# Fitting a nanobody to the helical face of a VapC toxin

The target, a VapC family toxin from a Paenibacillus type II toxin-antitoxin system, poses a problem of mixed chemistry. Valines and leucines on its helices lie beside glutamate, glutamine and serine, so a binder must cover an oily surface while giving its polar rim suitable partners.

Target sequence: MSRNKVVIDTNIWLYVVAGVPSAVRYLTQLLEQQETDMYYSAVTYIEIYSYSNLDNEKRRVFDQLLSIGKIVEVNEQISRVAADLRAARKKETDKNLKLADACVAATALIQSAVLITNDIDDFKNIEQLKCLNPIDPTELNG

Starting nanobody: QVQLVESGGGLVQAEGSLRLSCLVSGDNSNFLIMGWYRQAPGKQREFVARIFGETLAFYADSVRGRFTISKDNSKKTLYLQMGSLQPEDTAVYYCRLLGRRSYWGQGTQVTVSS

Computed backbone of the complex, before any changes:
């Protein structure tokens, strides 16, 4: 019996650490049910650890938090899907699908996982990609 | 191996207070998310309180304002401060560690007399 699978995007991890109640509630609900495997892309790791004056306390929290999920490398198969997604978006809309988003979407497609993100619009019109936004937008007033 | 050991339960009069403790022992794996649950005789186990890190707490409506969850990561200990106790708070209280794997303690009895 296969378990449910989710790929968790960068913004969700950041909202959990920031204490956004809906993000924390979503994550803890998955953990309580024990029916879902949680993944994140290596590019999500890069985004979290590369762009701030992360002090040692926040770094430790992210280390603990990300250990709940499993990192997925950007291998050749994911790279091919990500490239195809970027080319299709550019051809169809003349807009760029960001490299990190393409990798995250490709990871979700290859894993047959639901992509969990607050940025659903960035991923619209990607065939077969399932997305879920767990965030209550009223909680982002901050 | 992770083990959770609750303590601090007992008999207390209505409107009284108790403080429960839960010591986490074994592997120093992730204990970022912990909580308290309770089970009254003949009822299903229910959520009481949960804490993320050391500061972000969530409570069941029935205990909000009366109970306070806290955690001391340096001592690997989770706490539940229970105030204004009522007979309906009588239950076995369980500590839980939420992670990739979930762990439960054996429970500690709290009995509130009227």
């Amino acid at each position: 019996m296969s378990r449910n699978k989710v790929v968790i995007d960068t913004n969700i991890w950041l909202y959990v650490v920031a204490g956004v109640p809906s993000a924390v509630r979503y994550l803890t609900q998955l953990l309580e049910q024990q029916e879902t495997d949680m993944y994140y892309s290596a590019v999500t790791y890069i985004e979290i650890y590369s762009y701030s004056n992360l002090d040692n306390e926040k770094r430790r929290v992210f280390d603990q938090l990300l250990s709940i999920g499993k990192i997925v490398e950007v291998n050749e198969q994911i790279s091919r899907v990500a490239a195809d997604l970027r080319a299709a978006r550019k051809k169809e809309t003349d807009k760029n699908l960001k490299l990190a988003d393409a990798c995250v979407a490709a990871t979700a497609l290859i894993q047959s996982a639901v992509l969990i993100t607050n940025d659903i619009d960035d991923f619209k019109n990607i065939e077969q990609l399932k997305c879920l936004n767990p965030i209550d937008p009223t909680e982002l007033n901050g | 191996q992770v083990q959770l050991v609750e303590s601090g339960g007992g008999l207390v009069q209505a409107e009284g207070s108790l403080r429960l403790s839960c010591l986490v022992s074994g592997d120093n794996s992730n204990f970022l998310i912990m909580g308290w649950y309770r089970q009254a005789p003949g009822k299903q186990r229910e959520f009481v309180a949960r804490i993320f890190g050391e500061t972000l707490a969530f409570y069941a409506d029935s205990v909000r304002g009366r109970f306070t969850i806290s955690k001391d990561n340096s001592k690997k200990t989770l706490y539940l401060q229970m105030g204004s106790l009522q007979p309906e708070d009588t239950a076995v209280y369980y500590c839980r560690l939420l992670g990739r794997r979930s762990y439960w303690g054996q429970g500690t009895q709290v009995t509130v007399s009227s």

Nothing was measured in a laboratory: all structures were predicted, and each effect was judged from those predictions. Residues are numbered sequentially along each chain, not by an antibody scheme. Substitutions are always in the binder, and each variant was compared with the working design, the best up to that point.

## CDR3 and the polar rim

The first variant combined L98S and R100L. Binder L98 had rested on target L31 and E32, while R100 hydrogen-bonded to the target backbone from S67 to G69 and lay against K70. The modelled interaction got weaker, and the binder could not be placed reliably. Losing both a hydrophobic contact and a hydrogen-bond donor may have loosened the loop.

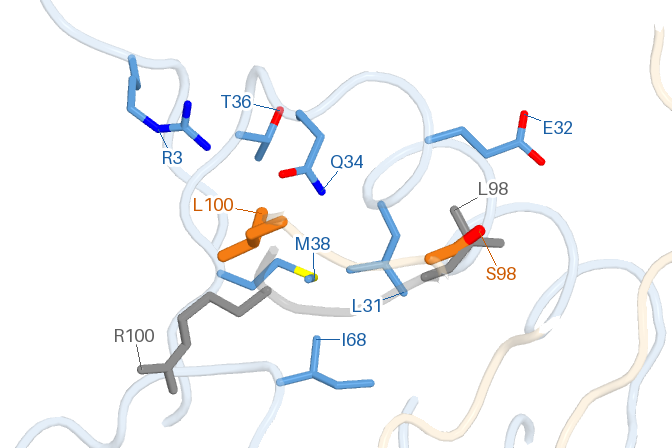
L98S and R100L are overlaid on the earlier pose, with old side chains gray, new ones orange and target residues, including L31, E32 and I68, blue. Here and below, any dashes link polar atoms that lie close in one sampled model; a bond that most other predictions lack is treated as absent in the text.

The next variant changed the same contacts with L98T and R100L. Again the modelled interaction weakened, leaving the pose uncertain. Threonine's extra methyl group brought no rescue, though the shared R100L prevented blaming position 98 alone.

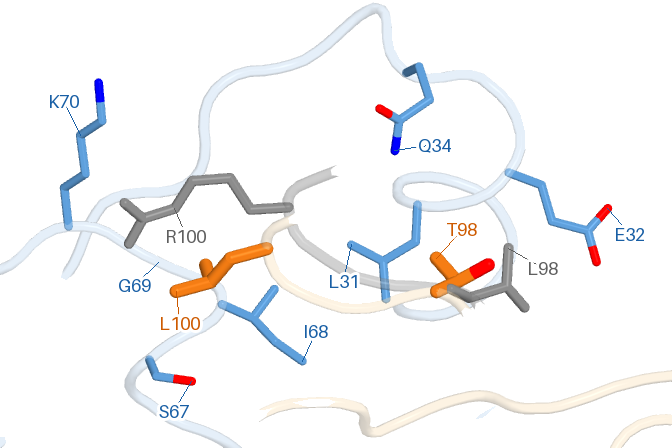
L98T and R100L are overlaid on the earlier pose near target L31, E32 and S67 to K70.

S102N altered a serine that lay against target Q34. This strengthened the modelled interaction and was kept. Asparagine preserved that contact and added a hydrogen bond to the backbone of target L31, probably because its amide reached farther than a hydroxyl.

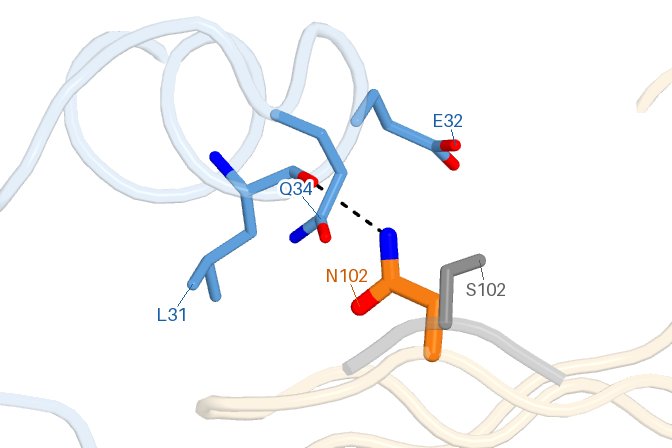
S102N is shown with target L31, E32 and Q34.

S29F and R100K came together. Binder S29 had no lasting contact, and R100 now touched target I68 and bonded to the G69 backbone. The modelled interaction grew stronger, and both were carried forward. Yet F29 found no steady partner and K100 only grazed target Q34, S67 and I68, so the contacts did not explain the gain.

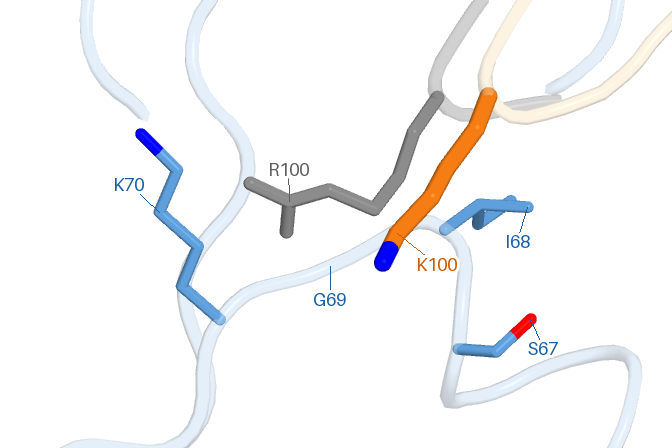
R100K is shown beside target S67, I68, G69 and K70.

## CDR2, CDR1 and the helical surface

Another variant joined F52S, L56F and R96K. The original residues had touched target V16, touched G19 and formed a salt bridge with E32, respectively. The modelled interaction became much weaker. F56 and K96 kept their predecessors' contacts, but S52 touched target V24 instead of V16, and binder F58 lost V24. Replacing an aromatic ring with a small polar group on an oily patch was a plausible cause, though not an isolated one.

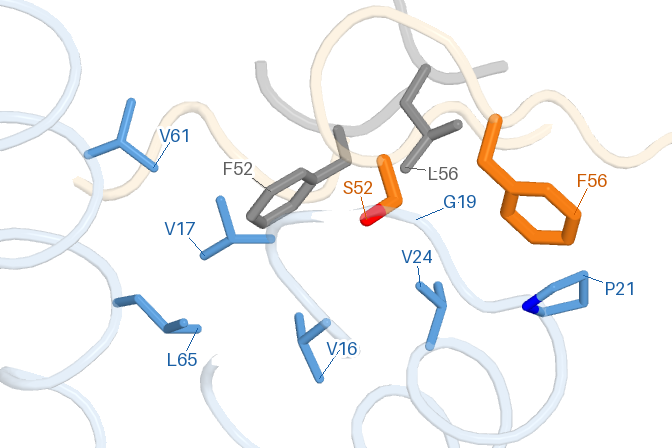
F52S and L56F are shown with target residues including V16, G19 and V24.

F31I replaced a ring that merely brushed target Q64. A stronger modelled interaction followed, and I31 joined the working design. It too hardly met Q64, but binder F29 now lay against that glutamine and bonded to it through its backbone. The smaller side chain may have let CDR1 settle differently.

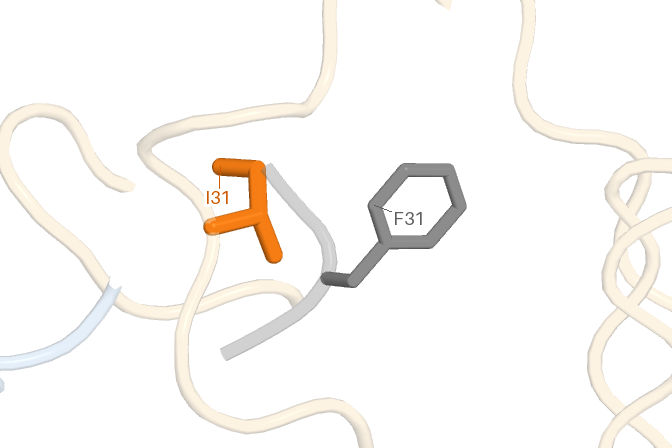
F31I is shown with the old binder laid onto the new pose and no target residue close enough to draw.

L56I exchanged the leucine on target G19 for its isomer. The modelled interaction strengthened, so isoleucine stayed. It touched the same glycine, leaving the gain without a clear explanation in the contacts.

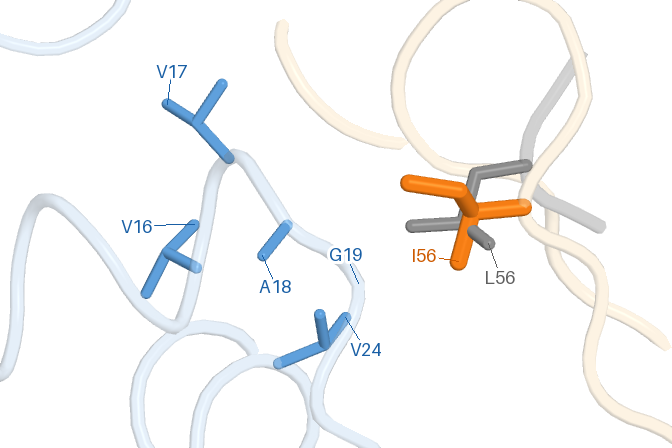
L56I is shown near target V16 to G19 and V24.

G53L added a side chain where glycine had no steady contact. The modelled interaction was essentially unchanged, and glycine was retained. L53 skimmed target V61 and Q64, while binder F52 gained target L27 and F58 lost P21, changes that perhaps offset one another.

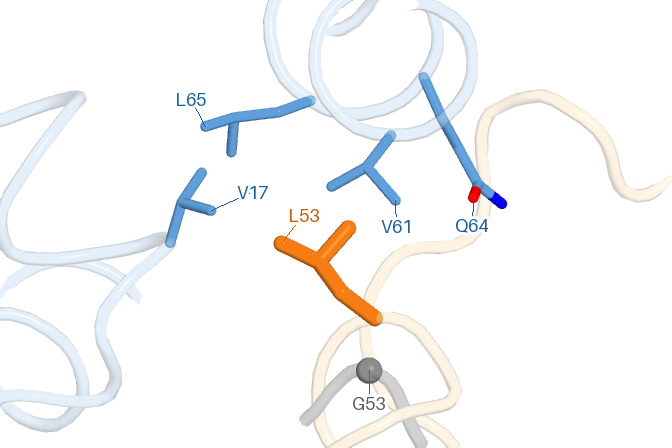
G53L is shown with target V17, V61, Q64 and L65.

## Across the three loops

I56L, K100R and N102S restored three starting residues. Binder I56 had touched target G19, K100 had made only glancing contacts, and N102 had hydrogen-bonded to target Q34 and the L31 backbone. The modelled interaction weakened sharply. L56 added target V24 and R100 bonded to the S67 and G69 backbone, but S102 lost both of asparagine's bonds and binder F29 left target D63 and Q64. Those losses may have outweighed the new contacts.

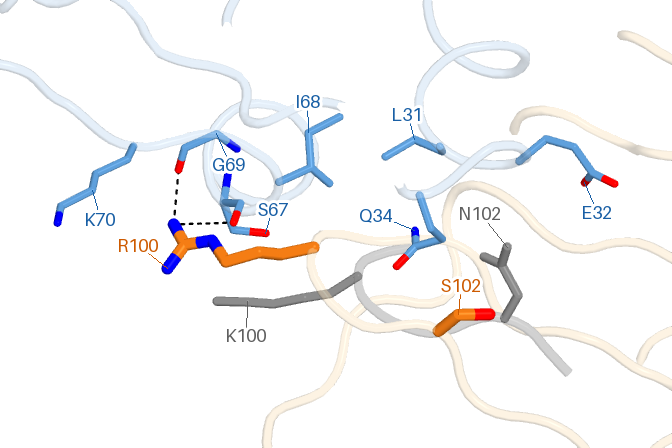
K100R and N102S are shown with target L31, E32, Q34 and S67 to K70.

I33A was then paired with G99N. Binder I33 had leaned on target T28, and the G99 backbone had bonded to Q34. The result was a much weaker modelled interaction, with no dependable pose. Glycine permits backbone shapes that other residues find costly, so G99N may have disturbed the loop, but the pair could not be separated.

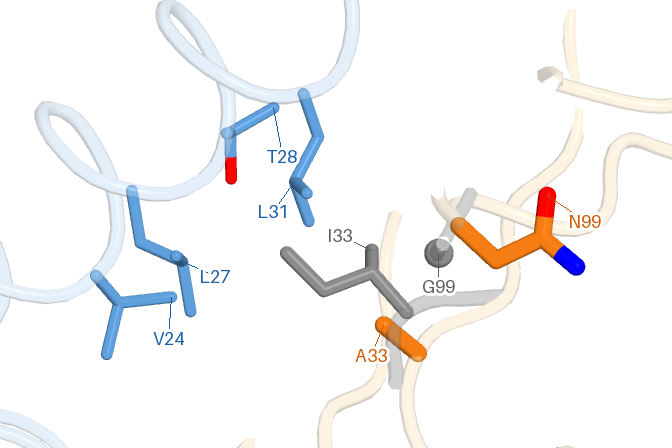
I33A and G99N are overlaid on the earlier pose, with target V24, L27, T28 and L31.

The following variant combined N28T, I33A and G53L. Binder N28 had grazed target Q64, I33 had touched target T28, and G53 had lacked a partner. Here the modelled interaction got stronger, and all three were adopted. The new threonine remained peripheral and A33 made no steady contact, but L53 settled on Q64. Binder F29 gained target S67, the I31 backbone bonded to Q64, and R50 took over the E32 salt bridge from R96. This suggested a shift of the whole interface, for which no single substitution could be credited. Since I33A was tolerated here, suspicion for the previous result fell more on G99N.

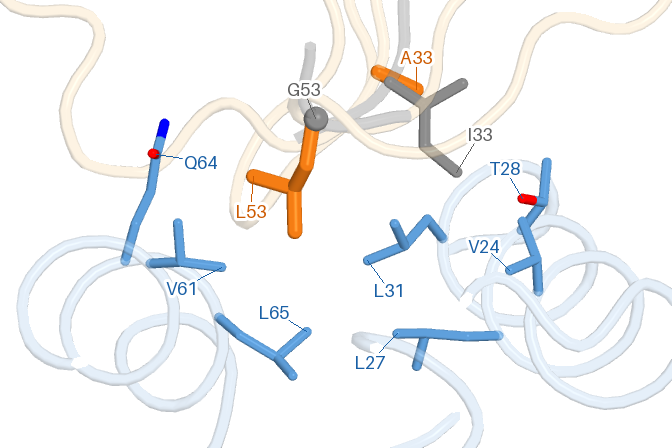
I33A and G53L are shown with target residues including T28, V61 and Q64.

## Around the target's leucines and Q64

F52L removed a ring that spanned target V16, V24 and L27. The modelled interaction weakened, and F52 stayed. Leucine reached only V24, while binder T55 and I56 lost target V17 and V24. Hydrophobicity alone was apparently not enough without the ring's breadth.

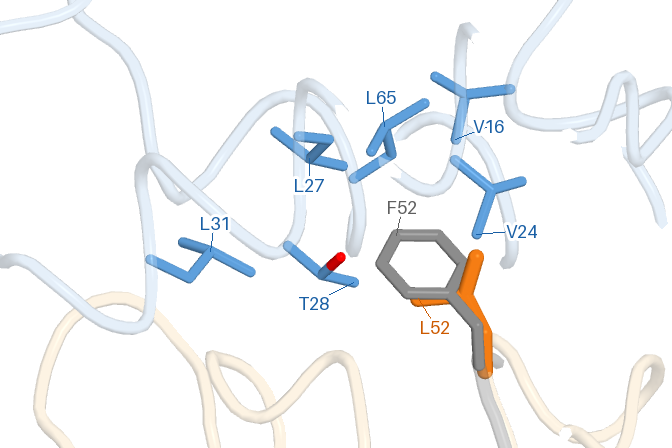
F52L is shown with target residues including V16, V24 and L27.

L32Q changed a binder leucine nestled among target L31, Q64, L65 and I68. It made the modelled interaction far weaker. Glutamine bonded to target S67 and the Q64 backbone but lost target L31, and binder T55 and I56 again lost their valine contacts. The hydrogen bonds probably could not repay placing an amide in this mostly nonpolar hollow.

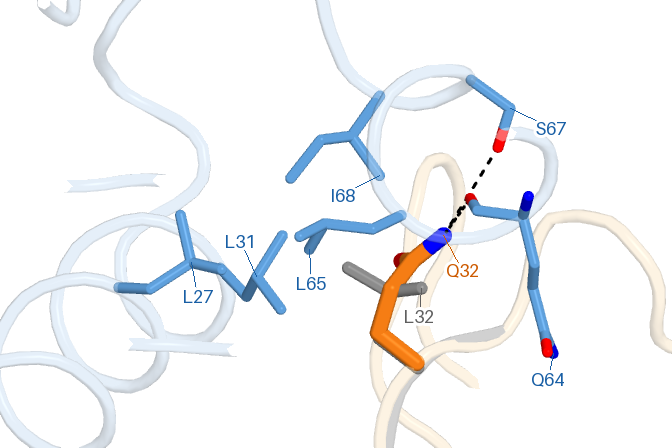
L32Q is shown with target L27, L31, Q64, L65, S67 and I68.

L32Y changed the same leucine, alongside R101T at an arginine that only brushed target Q34. The modelled interaction again became much weaker, this time without a trustworthy pose. Tyrosine may have been too bulky or polar for the hollow, although R101T could have contributed.

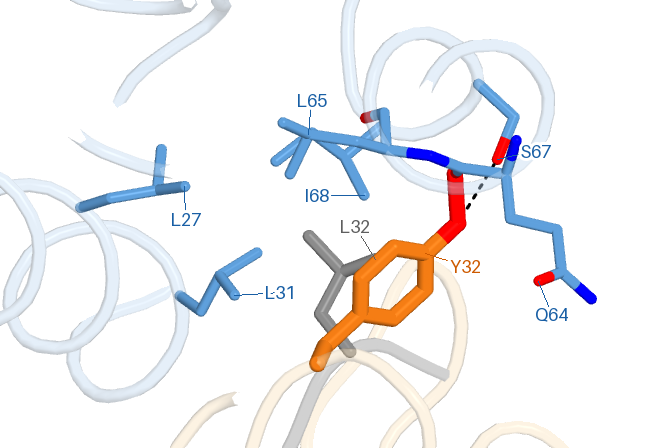
L32Y is shown with target residues including L31, L65 and I68.

L53G took away the leucine resting on target Q64. The modelled interaction got weaker, so L53 remained. Glycine made no lasting contact, binder T55 lost target V17, and I56 moved from V24 to G19. Leucine, neutral when first tried, thus helped in this later setting, perhaps by positioning CDR2.

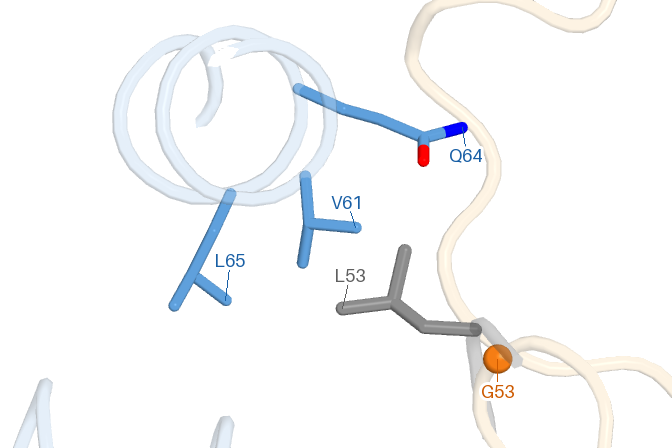
L53G is shown with target V61, Q64 and L65.

## The assembled interface

The best design carried N28T, S29F, F31I, I33A, G53L, L56I, R100K and S102N. Its modelled interaction was far stronger than that of the starting nanobody, and its interface was predicted with confidence.

Final nanobody: QVQLVESGGGLVQAEGSLRLSCLVSGDTFNILAMGWYRQAPGKQREFVARIFLETIAFYADSVRGRFTISKDNSKKTLYLQMGSLQPEDTAVYYCRLLGKRNYWGQGTQVTVSS

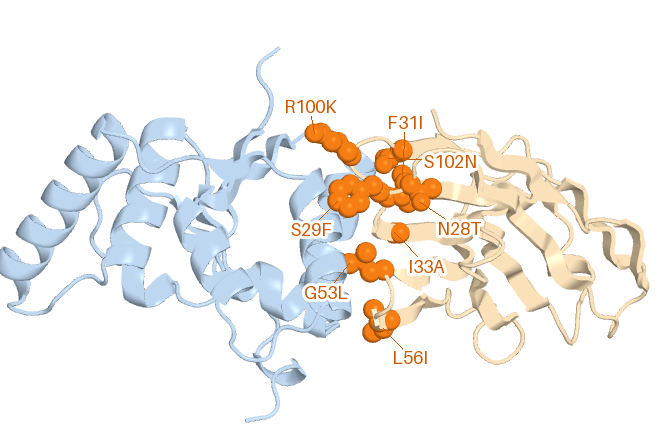
The final complex shows the target in pale blue, the binder in pale orange and side chains that differ from the start as orange spheres.

On the oily surface, the predictions favored leucine at binder position 32, against target L31, L65 and I68, and a broad aromatic at 52, across V16, V24 and L27. Binder I56 and F58 extended this cover over target V24 and P21, while F29, the I31 backbone and L53 gathered around Q64.

At the rim, they favored an amide at binder 102 for target Q34 and the L31 backbone, with Y37 and R50 serving target E32 and N30 bonding to S67. Binder L98 and G99 seemed worth preserving, though neither was changed alone. The predictions argued against polar residues at binder 32, smaller ones at 52, and trading a snug hydrophobic fit for extra hydrogen bonds.